# Nanobody variants against an Arcobacteraceae acyl-CoA thioester hydrolase

The target was an acyl-CoA thioester hydrolase from Arcobacteraceae. Its site comprised a helix near the C-terminus, the tail beyond it, a neighboring helix end and loop, and part of a strand.

Target sequence: MQIRVYYEDTDAGGVVYHANYLKYCERARSEFFFQAGLTPVIDDAHFVIRKMDCDFLKSAFFADMLDVTSRIEIINRASFVMIQEIKRNGEVLFRTRATLVLAKDGKPKKIDSNIKDLLQSLFAKIEQ

Starting nanobody (VHH): EVQLVESGGGLVQPGGSLTLSCAASGFTVSSYLMAWYRQAPGKKRELVAGILRNGRPFYMDSVKGRFTISRDNAKNSVYLQMNSLRAEDTAVYYCATLEDEGDISEFVWGQGTLVTVSS

In silico complex, binder last:
């Protein structure tokens, strides 16, 4: 998914404020659902981040064109782990390993076989 | 042995229709996600449509309203009805399923069937 850095995403020096990398990653995750005519809401449950490990490697700047990549590392019974990278011209600027859970009415929801299959079909990296 | 065999590809005019078939063997189509992917020359293979184990279909925006995925459990087959075809739909179409082999399922692919949309 490509994202343009806008003025609103930067500090006074034109450098992307680091919290906005998380917003870019969220947009990228949601867009996989939107492109399939879905929303990131499944049976009235939504995804919640339980944990993120973030590497801030290099700065992004105003007007940069960024590419956000997403892949699933593992799907557990009640959570899944996603690896996301933000790149500029193939160079990784930011990487995160995020643990997501499915929540309904404030309670965790099991990732059943239908949800597991859907997630893998939307986020799987296809080898040629 | 798990096998997927696509058929029904061919040359069709813009605005035309075509039905792709995927015959499965070695497993039951209703027990797994079944999907169609396509690969245009020089492009990455992309998802087109899928049907979940519970029978719920989903479609990428580029084909929604034009393509219909269906499943026939008695024939152990999956179909892709393609209507209002455009030049951009020209690709090799692959039937696929996900085989559960641990933490992440792996794709099983057919050999593909060529669809050409041209005057």
């Amino acid at each position: 998914m490509q994202i343009r850095v806008y003025y609103e995403d930067t500090d006074a020096g034109g450098v992307v404020y680091h919290a906005n990398y998380l917003k870019y990653c969220e947009r990228a995750r949601s867009e996989f659902f939107f492109q399939a005519g879905l929303t990131p809401v499944i049976d009235d449950a939504h995804f919640v981040i339980r944990k993120m490990d973030c590497d801030f490697l290099k700065s992004a700047f105003f007007a940069d064109m960024l590419d956000v990549t997403s892949r699933i590392e593992i799907i557990n019974r009640a959570s899944f782990v996603m690896i996301q990278e933000i790149k500029r011209n193939g160079e990784v600027l930011f990487r995160t390993r995020a643990t997501l859970v499915l929540a309904k009415d404030g309670k965790p929801k099991k990732i059943d076989s239908n949800i597991k299959d859907l997630l893998q079909s939307l986020f799987a990296k296809i080898e040629q | 042995e798990v096998q997927l065999v696509e058929s029904g590809g061919g040359l069709v005019q813009p605005g035309g229709s075509l039905t792709l078939s995927c015959a499965a063997s070695g497993f039951t189509v209703s027990s797994y996600l079944m999907a169609w992917y396509r690969q245009a020359p020089g492009k990455k293979r992309e998802l087109v449509a899928g049907i979940l184990r519970n029978g719920r279909p989903f479609y990428m925006d580029s084909v929604k309203g034009r393509f219909t995925i269906s499943r026939d459990n008695a024939k152990n087959s999956v179909y892709l009805q393609m209507n209002s075809l455009r030049a951009e739909d020209t690709a090799v179409y692959y039937c696929a399923t996900l085989e559960d082999e641990g933490d992440i399922s792996e794709f099983v692919w057919g050999q593909g069937t060529l669809v050409t949309v041209s005057s």

All structures and binding outcomes here were predicted by computation, and experiments might show something different. Numbering is sequential along each chain and follows no antibody scheme.

At the start, the binder's CDR2 lay against target Ser113, Asn114, Asp117 and Leu118, while CDR3 reached target Ile74, Gln120 and Ala124. Framework residues met target Gln35, Ala36 and Ile126. Every substitution was made in the binder and judged against the incumbent, the best design up to that point.

## Round 1: p.Ile104Ser

Ile104 in CDR3 rested against target Glu73 and Ile74. Replacing it with serine was predicted to be damaging, and the starting design remained the incumbent. The variant could not be placed reliably on the target, so the loss of a nonpolar surface against the strand was only a plausible explanation.

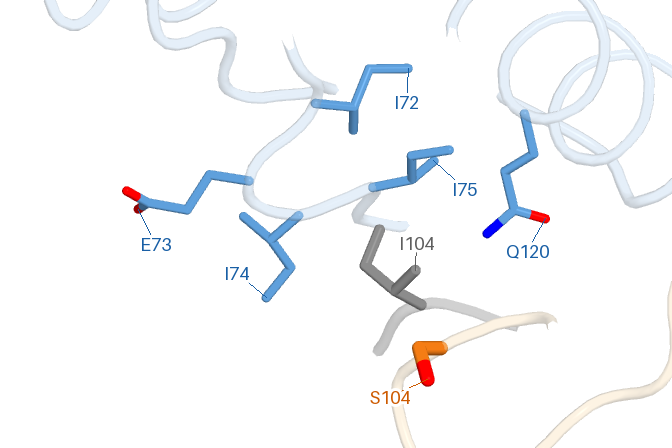
The p.Ile104Ser substitution, with the old side chain in gray, the new one in orange, and target Ile72, Glu73, Ile74, Ile75 and Gln120 in blue. In every panel, a dashed line is a polar contact in that particular model; a bond that most other predictions lack is treated as absent in the text.

## Round 2: p.Tyr32Arg

Tyr32 in CDR1 had no consistent contact with the target. With arginine, computed binding went up, and the variant became the incumbent.

Arg32 only grazed target Asp117, but binder Leu33 gained a backbone hydrogen bond to that residue and binder Leu98 settled against it. Binder Phe58 reached target Leu38, while binder Asp100 lost its salt bridge to target Lys116. A positive charge near the target's aspartate may have helped seat the loops.

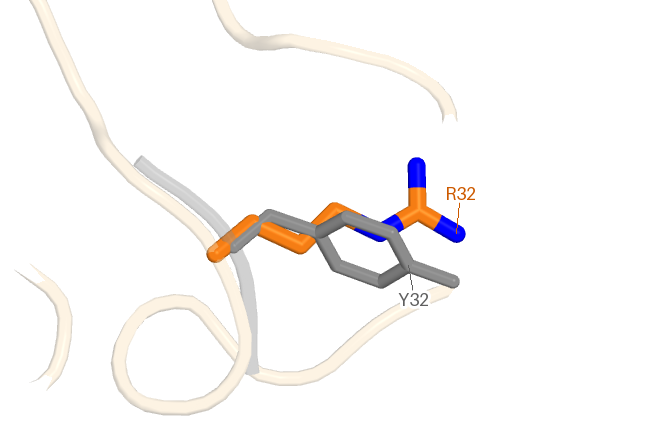
The p.Tyr32Arg substitution, with no target residue near enough to draw.

## Round 3: p.Asn54Pro

Asn54 in CDR2 lay against target Asn114 and shared a backbone hydrogen bond with it. Proline came out behind in the prediction and was dropped.

Pro54 still touched target Asn114, but the backbone bonds to it from binder positions 53 and 54 disappeared, although the salt bridge of binder Asp100 returned. Proline lacks an amide hydrogen and restricts the backbone, which probably suited this turn poorly.

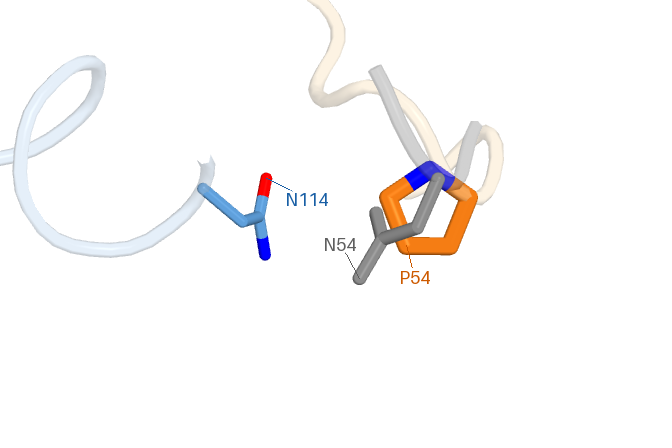
The p.Asn54Pro substitution beside target Asn114.

## Round 4: p.Phe58Tyr

Phe58 in CDR2 sat on target Leu38 and Leu118. Predicted affinity was much higher with tyrosine, which was carried forward.

Tyr58 kept both leucines and added target Ala36, which binder Leu47 now also touched. Binder Lys64 hydrogen-bonded to the backbone of target Gly37, while binder Met60 and Asp61 gave up contacts around target Gln35. The longer side chain seemed to favor a better seating of the framework.

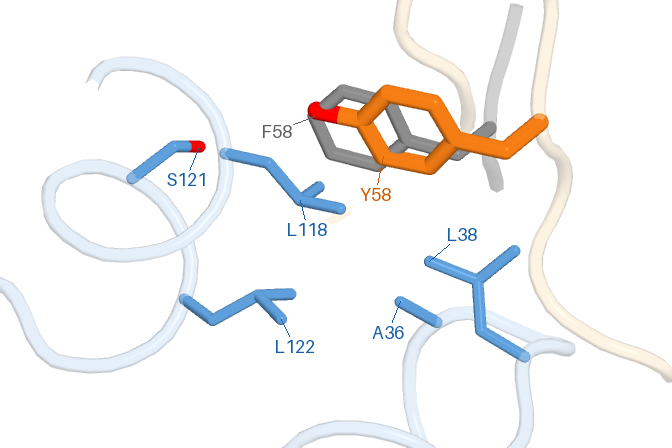
The p.Phe58Tyr substitution among target Ala36, Leu38, Leu118, Ser121 and Leu122.

## Round 5: p.Tyr59Ile + p.Phe107Met

Tyr59 in CDR2 formed a backbone-to-backbone hydrogen bond with target Gly37, and Phe107 in CDR3 covered target Ser121, Ala124 and Ile126. Together the substitutions were predicted to be very harmful, and neither was kept.

Ile59 merely brushed target Gln35 through Gly37, and Met107 found no lasting partner. Binder Leu47 and Tyr58 also left target Ala36. Either substitution, or both, could have been responsible.

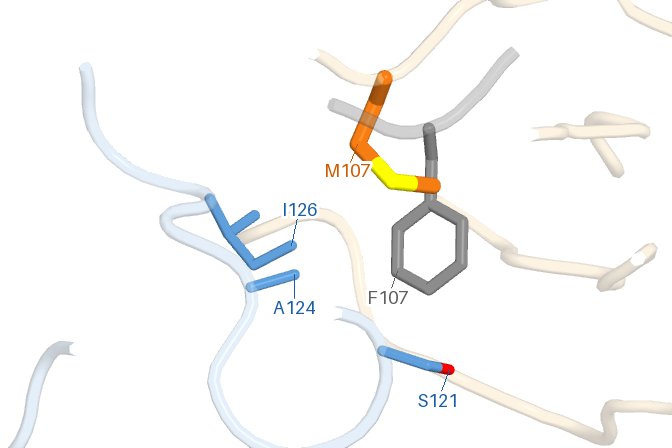
The p.Phe107Met substitution with target Ser121, Ala124 and Ile126.

## Round 6: p.Leu98Tyr

Leu98 in CDR3 leaned on target Asp117. Computed binding went down sharply with tyrosine, so leucine stayed. No trustworthy bound arrangement emerged, though the long aromatic side chain may have been too large for the space against the helix.

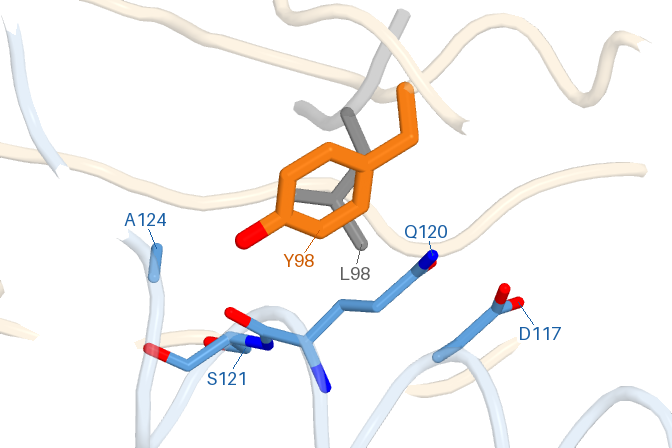
The p.Leu98Tyr substitution with target Asp117, Gln120, Ser121 and Ala124.

## Round 7: p.Ile104Leu

In the incumbent, Ile104 touched target Ile72, Glu73 and Ile74. Its isomer leucine gave lower predicted affinity and was set aside.

Leu104 reached the same residues, so local contacts did not explain the result. Altered branching may have shifted the binder, since its Leu33 lost target Ser121 and its Leu47 and Tyr58 lost target Ala36, despite gains elsewhere.

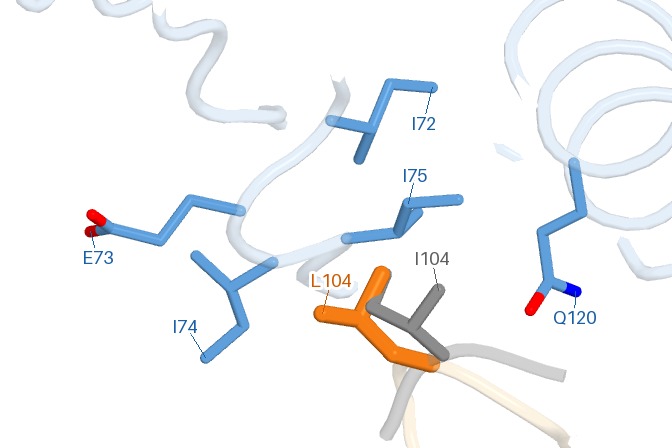
The p.Ile104Leu substitution with target Ile72 through Ile75 and Gln120.

## Round 8: p.Ile104Met + p.Phe107Trp

Within CDR3, Ile104 lay along target Ile72 through Ile74, and Phe107 met target Ser121, Ala124 and Ile126. The pair came out far behind in the prediction, leaving the incumbent unchanged.

Met104 exchanged target Glu73 for Ile75 and Gln120, while Trp107 lost target Ile126. Binder Leu33 also lost its bond to target Asp117. The longer side chains may have displaced the loop, but their effects could not be separated.

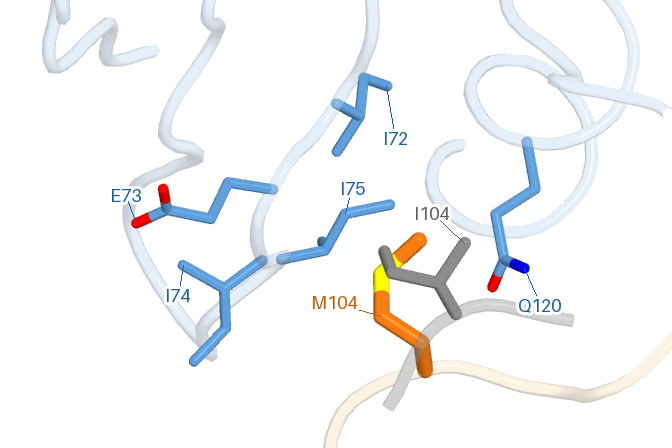
The p.Ile104Met substitution with target Ile72 through Ile75 and Gln120.

## Round 9: p.Leu98Thr

Leu98, in contact with target Asp117, was changed to threonine. This was predicted to be severely damaging and was not retained.

Thr98 scarcely reached target Asp117 and Gln120, and binder Asn54 came away from target Asn114. A short side chain branched next to the backbone probably could not fill the gap to the helix.

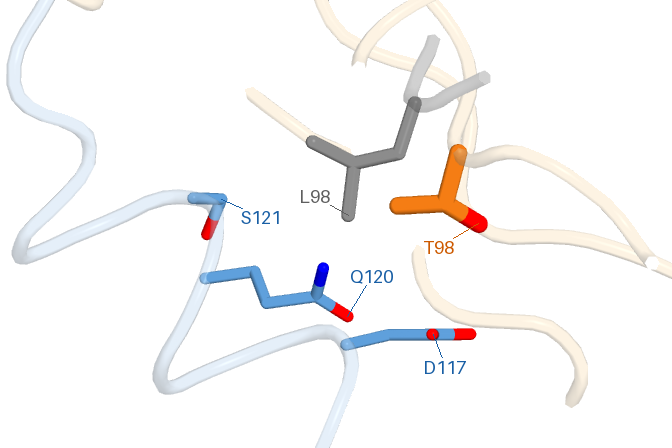
The p.Leu98Thr substitution facing target Asp117, Gln120 and Ser121.

## Round 10: p.Arg53Asn

Arg53 in CDR2 touched target Ser113, made a backbone hydrogen bond to target Asn114 and formed a salt bridge with target Asp117. With asparagine, predicted affinity was much lower, and the incumbent stood.

Asn53 kept only the backbone bond, and contacts with target Ala36 and Gly37 also lapsed. The neutral, shorter residue apparently lacked the charge and reach needed here.

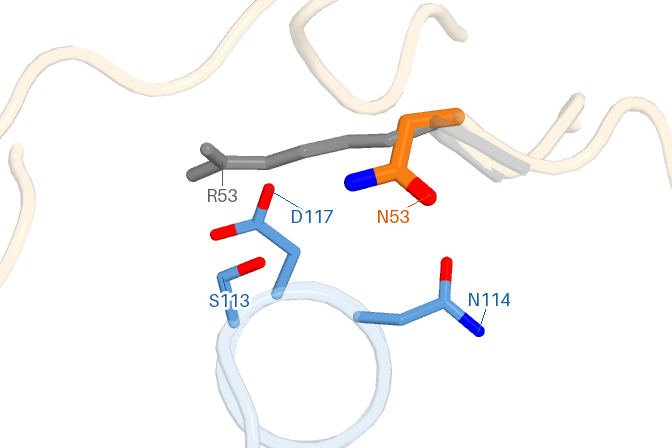
The p.Arg53Asn substitution near target Ser113, Asn114 and Asp117.

## Round 11: p.Asn54Asp + p.Asp100Tyr

Asn54 held target Asn114 through packing and a backbone hydrogen bond, whereas Asp100 in CDR3 no longer had a stable partner. The combination was predicted to be advantageous, and both substitutions entered the incumbent.

Asp54 added another hydrogen bond to target Asn114. Tyr100 lay across target Lys116 and Gln120 and hydrogen-bonded to target Asp117, while binder Ile104 left the strand. Closer engagement of the helix seemed to outweigh that loss, though this round alone could not divide the credit.

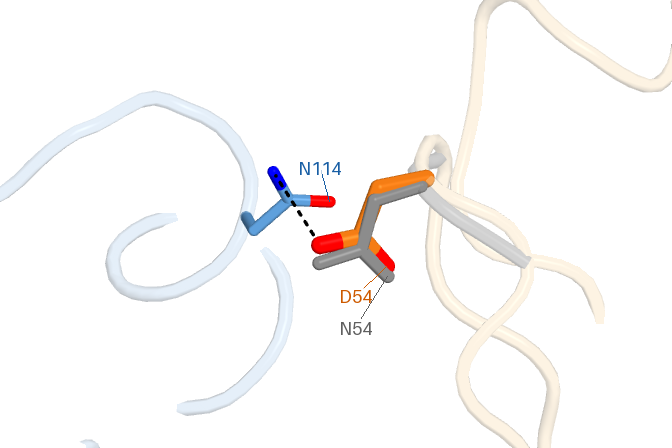
The p.Asn54Asp substitution beside target Asn114.

## Round 12: p.Arg53Asn

In the new incumbent, Arg53 still engaged target Ser113, Asn114 and Asp117. Computed binding again fell steeply with asparagine, so arginine remained.

This time Asn53 hydrogen-bonded to target Ser113 and Asn114, and further bonds formed elsewhere. These neutral interactions apparently could not replace the salt bridge and the packing lost with it.

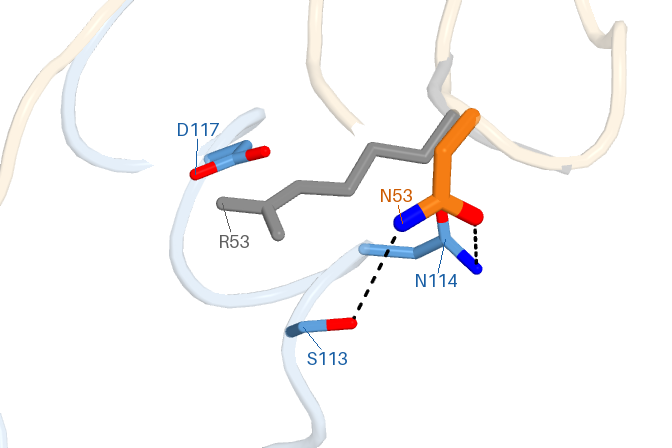
The p.Arg53Asn substitution with target Ser113, Asn114 and Asp117.

## Round 13: p.Phe107Leu

Phe107 rested on target Ser121, Ala124 and Ile126. Leucine was predicted to be tolerated, with essentially no change, and the incumbent kept phenylalanine.

Leu107 lost target Ser121 but held the other contacts. Nonpolar coverage of the target's tail therefore seemed to matter more than an aromatic ring.

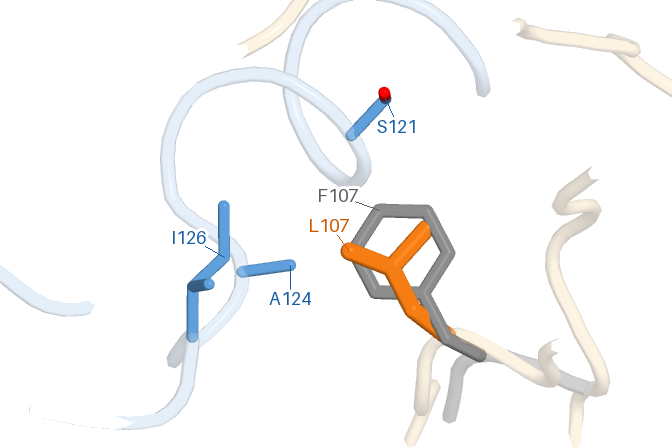
The p.Phe107Leu substitution with target Ser121, Ala124 and Ile126.

## Round 14: p.Leu98Ala

By now Leu98 contacted target Asp117, Gln120 and Ser121. Trimming it to alanine was predicted to be very harmful, and the variant was discarded.

Ala98 only skimmed target Asp117, and binder Asp54 lost its backbone bond to target Asn114. As with threonine, an underfilled space was the likely cause, and new hydrogen bonds to target Ser121 did not make up for it.

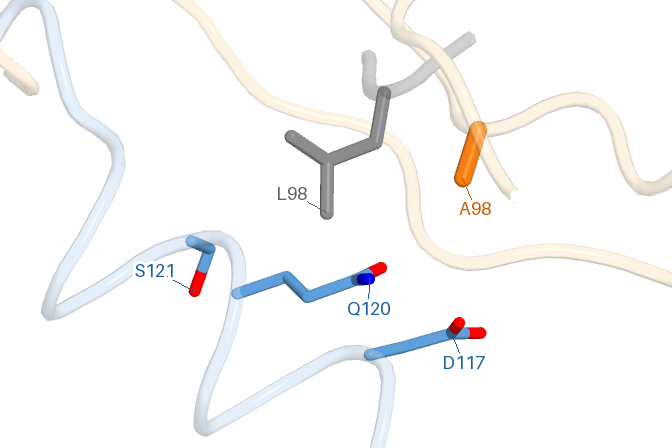
The p.Leu98Ala substitution facing target Asp117, Gln120 and Ser121.

## Round 15: p.Ser105Arg

Ser105 in CDR3 sat against target Gln120 and hydrogen-bonded to it. Arginine came out behind in the prediction and was not adopted.

Arg105 still touched the glutamine but lost the bond and brought its positive charge close to target Lys116. Binder Tyr100 stopped lying across target Lys116 and Gln120. Repulsion and crowding probably both contributed.

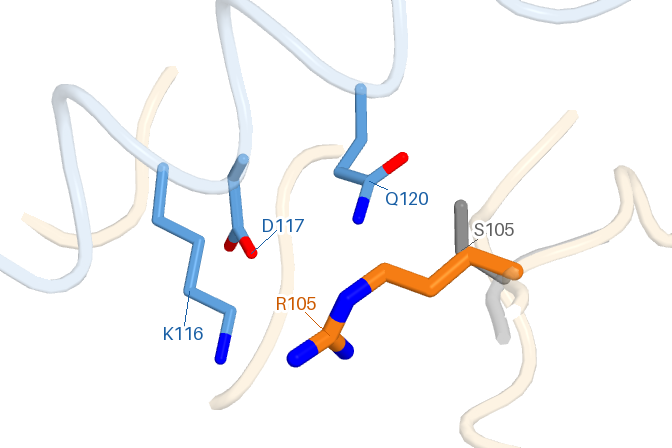
The p.Ser105Arg substitution near target Lys116, Asp117 and Gln120.

## Round 16: p.Asp54Asn

Asp54 lay against target Asn114, bonding through both backbone and side chain. Restoring asparagine lowered predicted affinity, so aspartate stayed.

Only the side-chain hydrogen bond disappeared. Because binder Tyr100 was still present, this isolated a benefit of Asp54, probably because a carboxylate accepts hydrogen bonds more strongly than an amide.

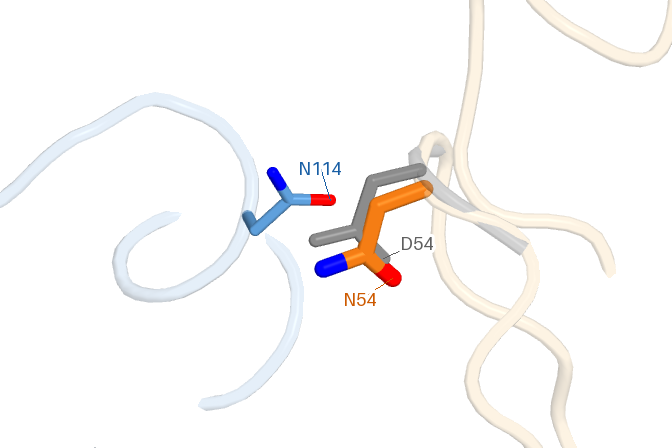
The p.Asp54Asn substitution beside target Asn114.

## Round 17: p.Tyr58Trp

Tyr58 covered target Ala36, Leu38 and Leu118. Computed binding was about level with tryptophan, and tyrosine was retained.

Trp58 covered the same patch, and binder Lys44 and Arg45 gained contacts with target Gln128. Both tyrosine and tryptophan reached target Ala36 where phenylalanine had not, suggesting that reach mattered more than the hydroxyl itself.

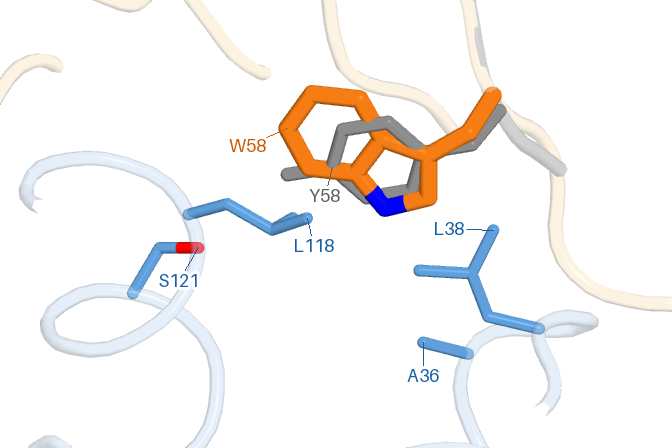
The p.Tyr58Trp substitution among target Ala36, Leu38, Leu118 and Ser121.

## Round 18: p.Leu98His

Leu98, nestled against target Asp117, Gln120 and Ser121, was replaced by histidine. The substitution was predicted to be harmless but offered no clear gain, and leucine was kept.

His98 touched target Ser121 and hydrogen-bonded to it, while binder Phe107 lost that contact. Its roughly leucine-like size and the new bond may have offset the reduced packing.

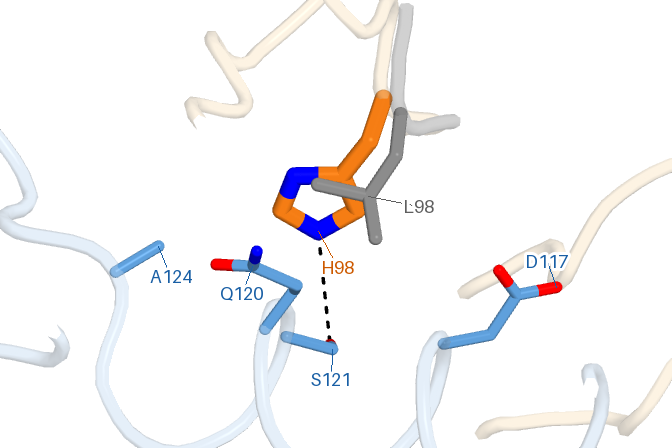
The p.Leu98His substitution with target Asp117, Gln120, Ser121 and Ala124.

## The final design and the target's preferences

The best design was the incumbent from round 11, carrying p.Tyr32Arg + p.Asn54Asp + p.Phe58Tyr + p.Asp100Tyr. Its predicted affinity was much higher than that of the start, and its interface was modelled with confidence.

Final sequence: EVQLVESGGGLVQPGGSLTLSCAASGFTVSSRLMAWYRQAPGKKRELVAGILRDGRPYYMDSVKGRFTISRDNAKNSVYLQMNSLRAEDTAVYYCATLEYEGDISEFVWGQGTLVTVSS

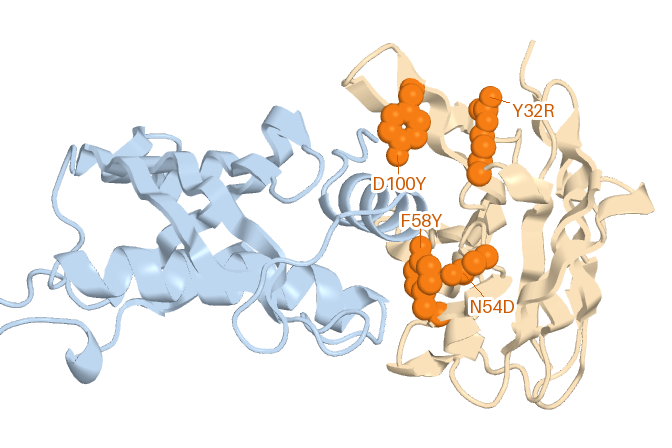
The whole final complex, with the target in pale blue, the binder in pale orange and the side chains that differ from the start as orange spheres.

The predictions favored a binder that matched the polar face of the target helix from Ser113 to Ser121. That meant arginine at binder position 53 to pair with target Asp117, another nearby at 32, and aspartate at 54 to bond with target Asn114. At binder position 105, a small hydrogen-bonding serine suited target Gln120. Binder Tyr100 fitted against the same helix, although its own contribution was never established.

For packing, the predictions favored tyrosine or tryptophan at binder position 58, over target Ala36, Leu38 and Leu118. They preferred a medium-sized leucine or histidine at 98, and phenylalanine or leucine at 107, which joined framework Tyr37, Arg45 and Trp109 around target Ile126. Isoleucine fared best at binder position 104 while it touched the strand, a contact absent from the final design.

The predictions argued against proline at binder position 54, asparagine at 53, arginine at 105 beside target Lys116, and side chains at 98 as short as alanine or threonine or as large as tyrosine.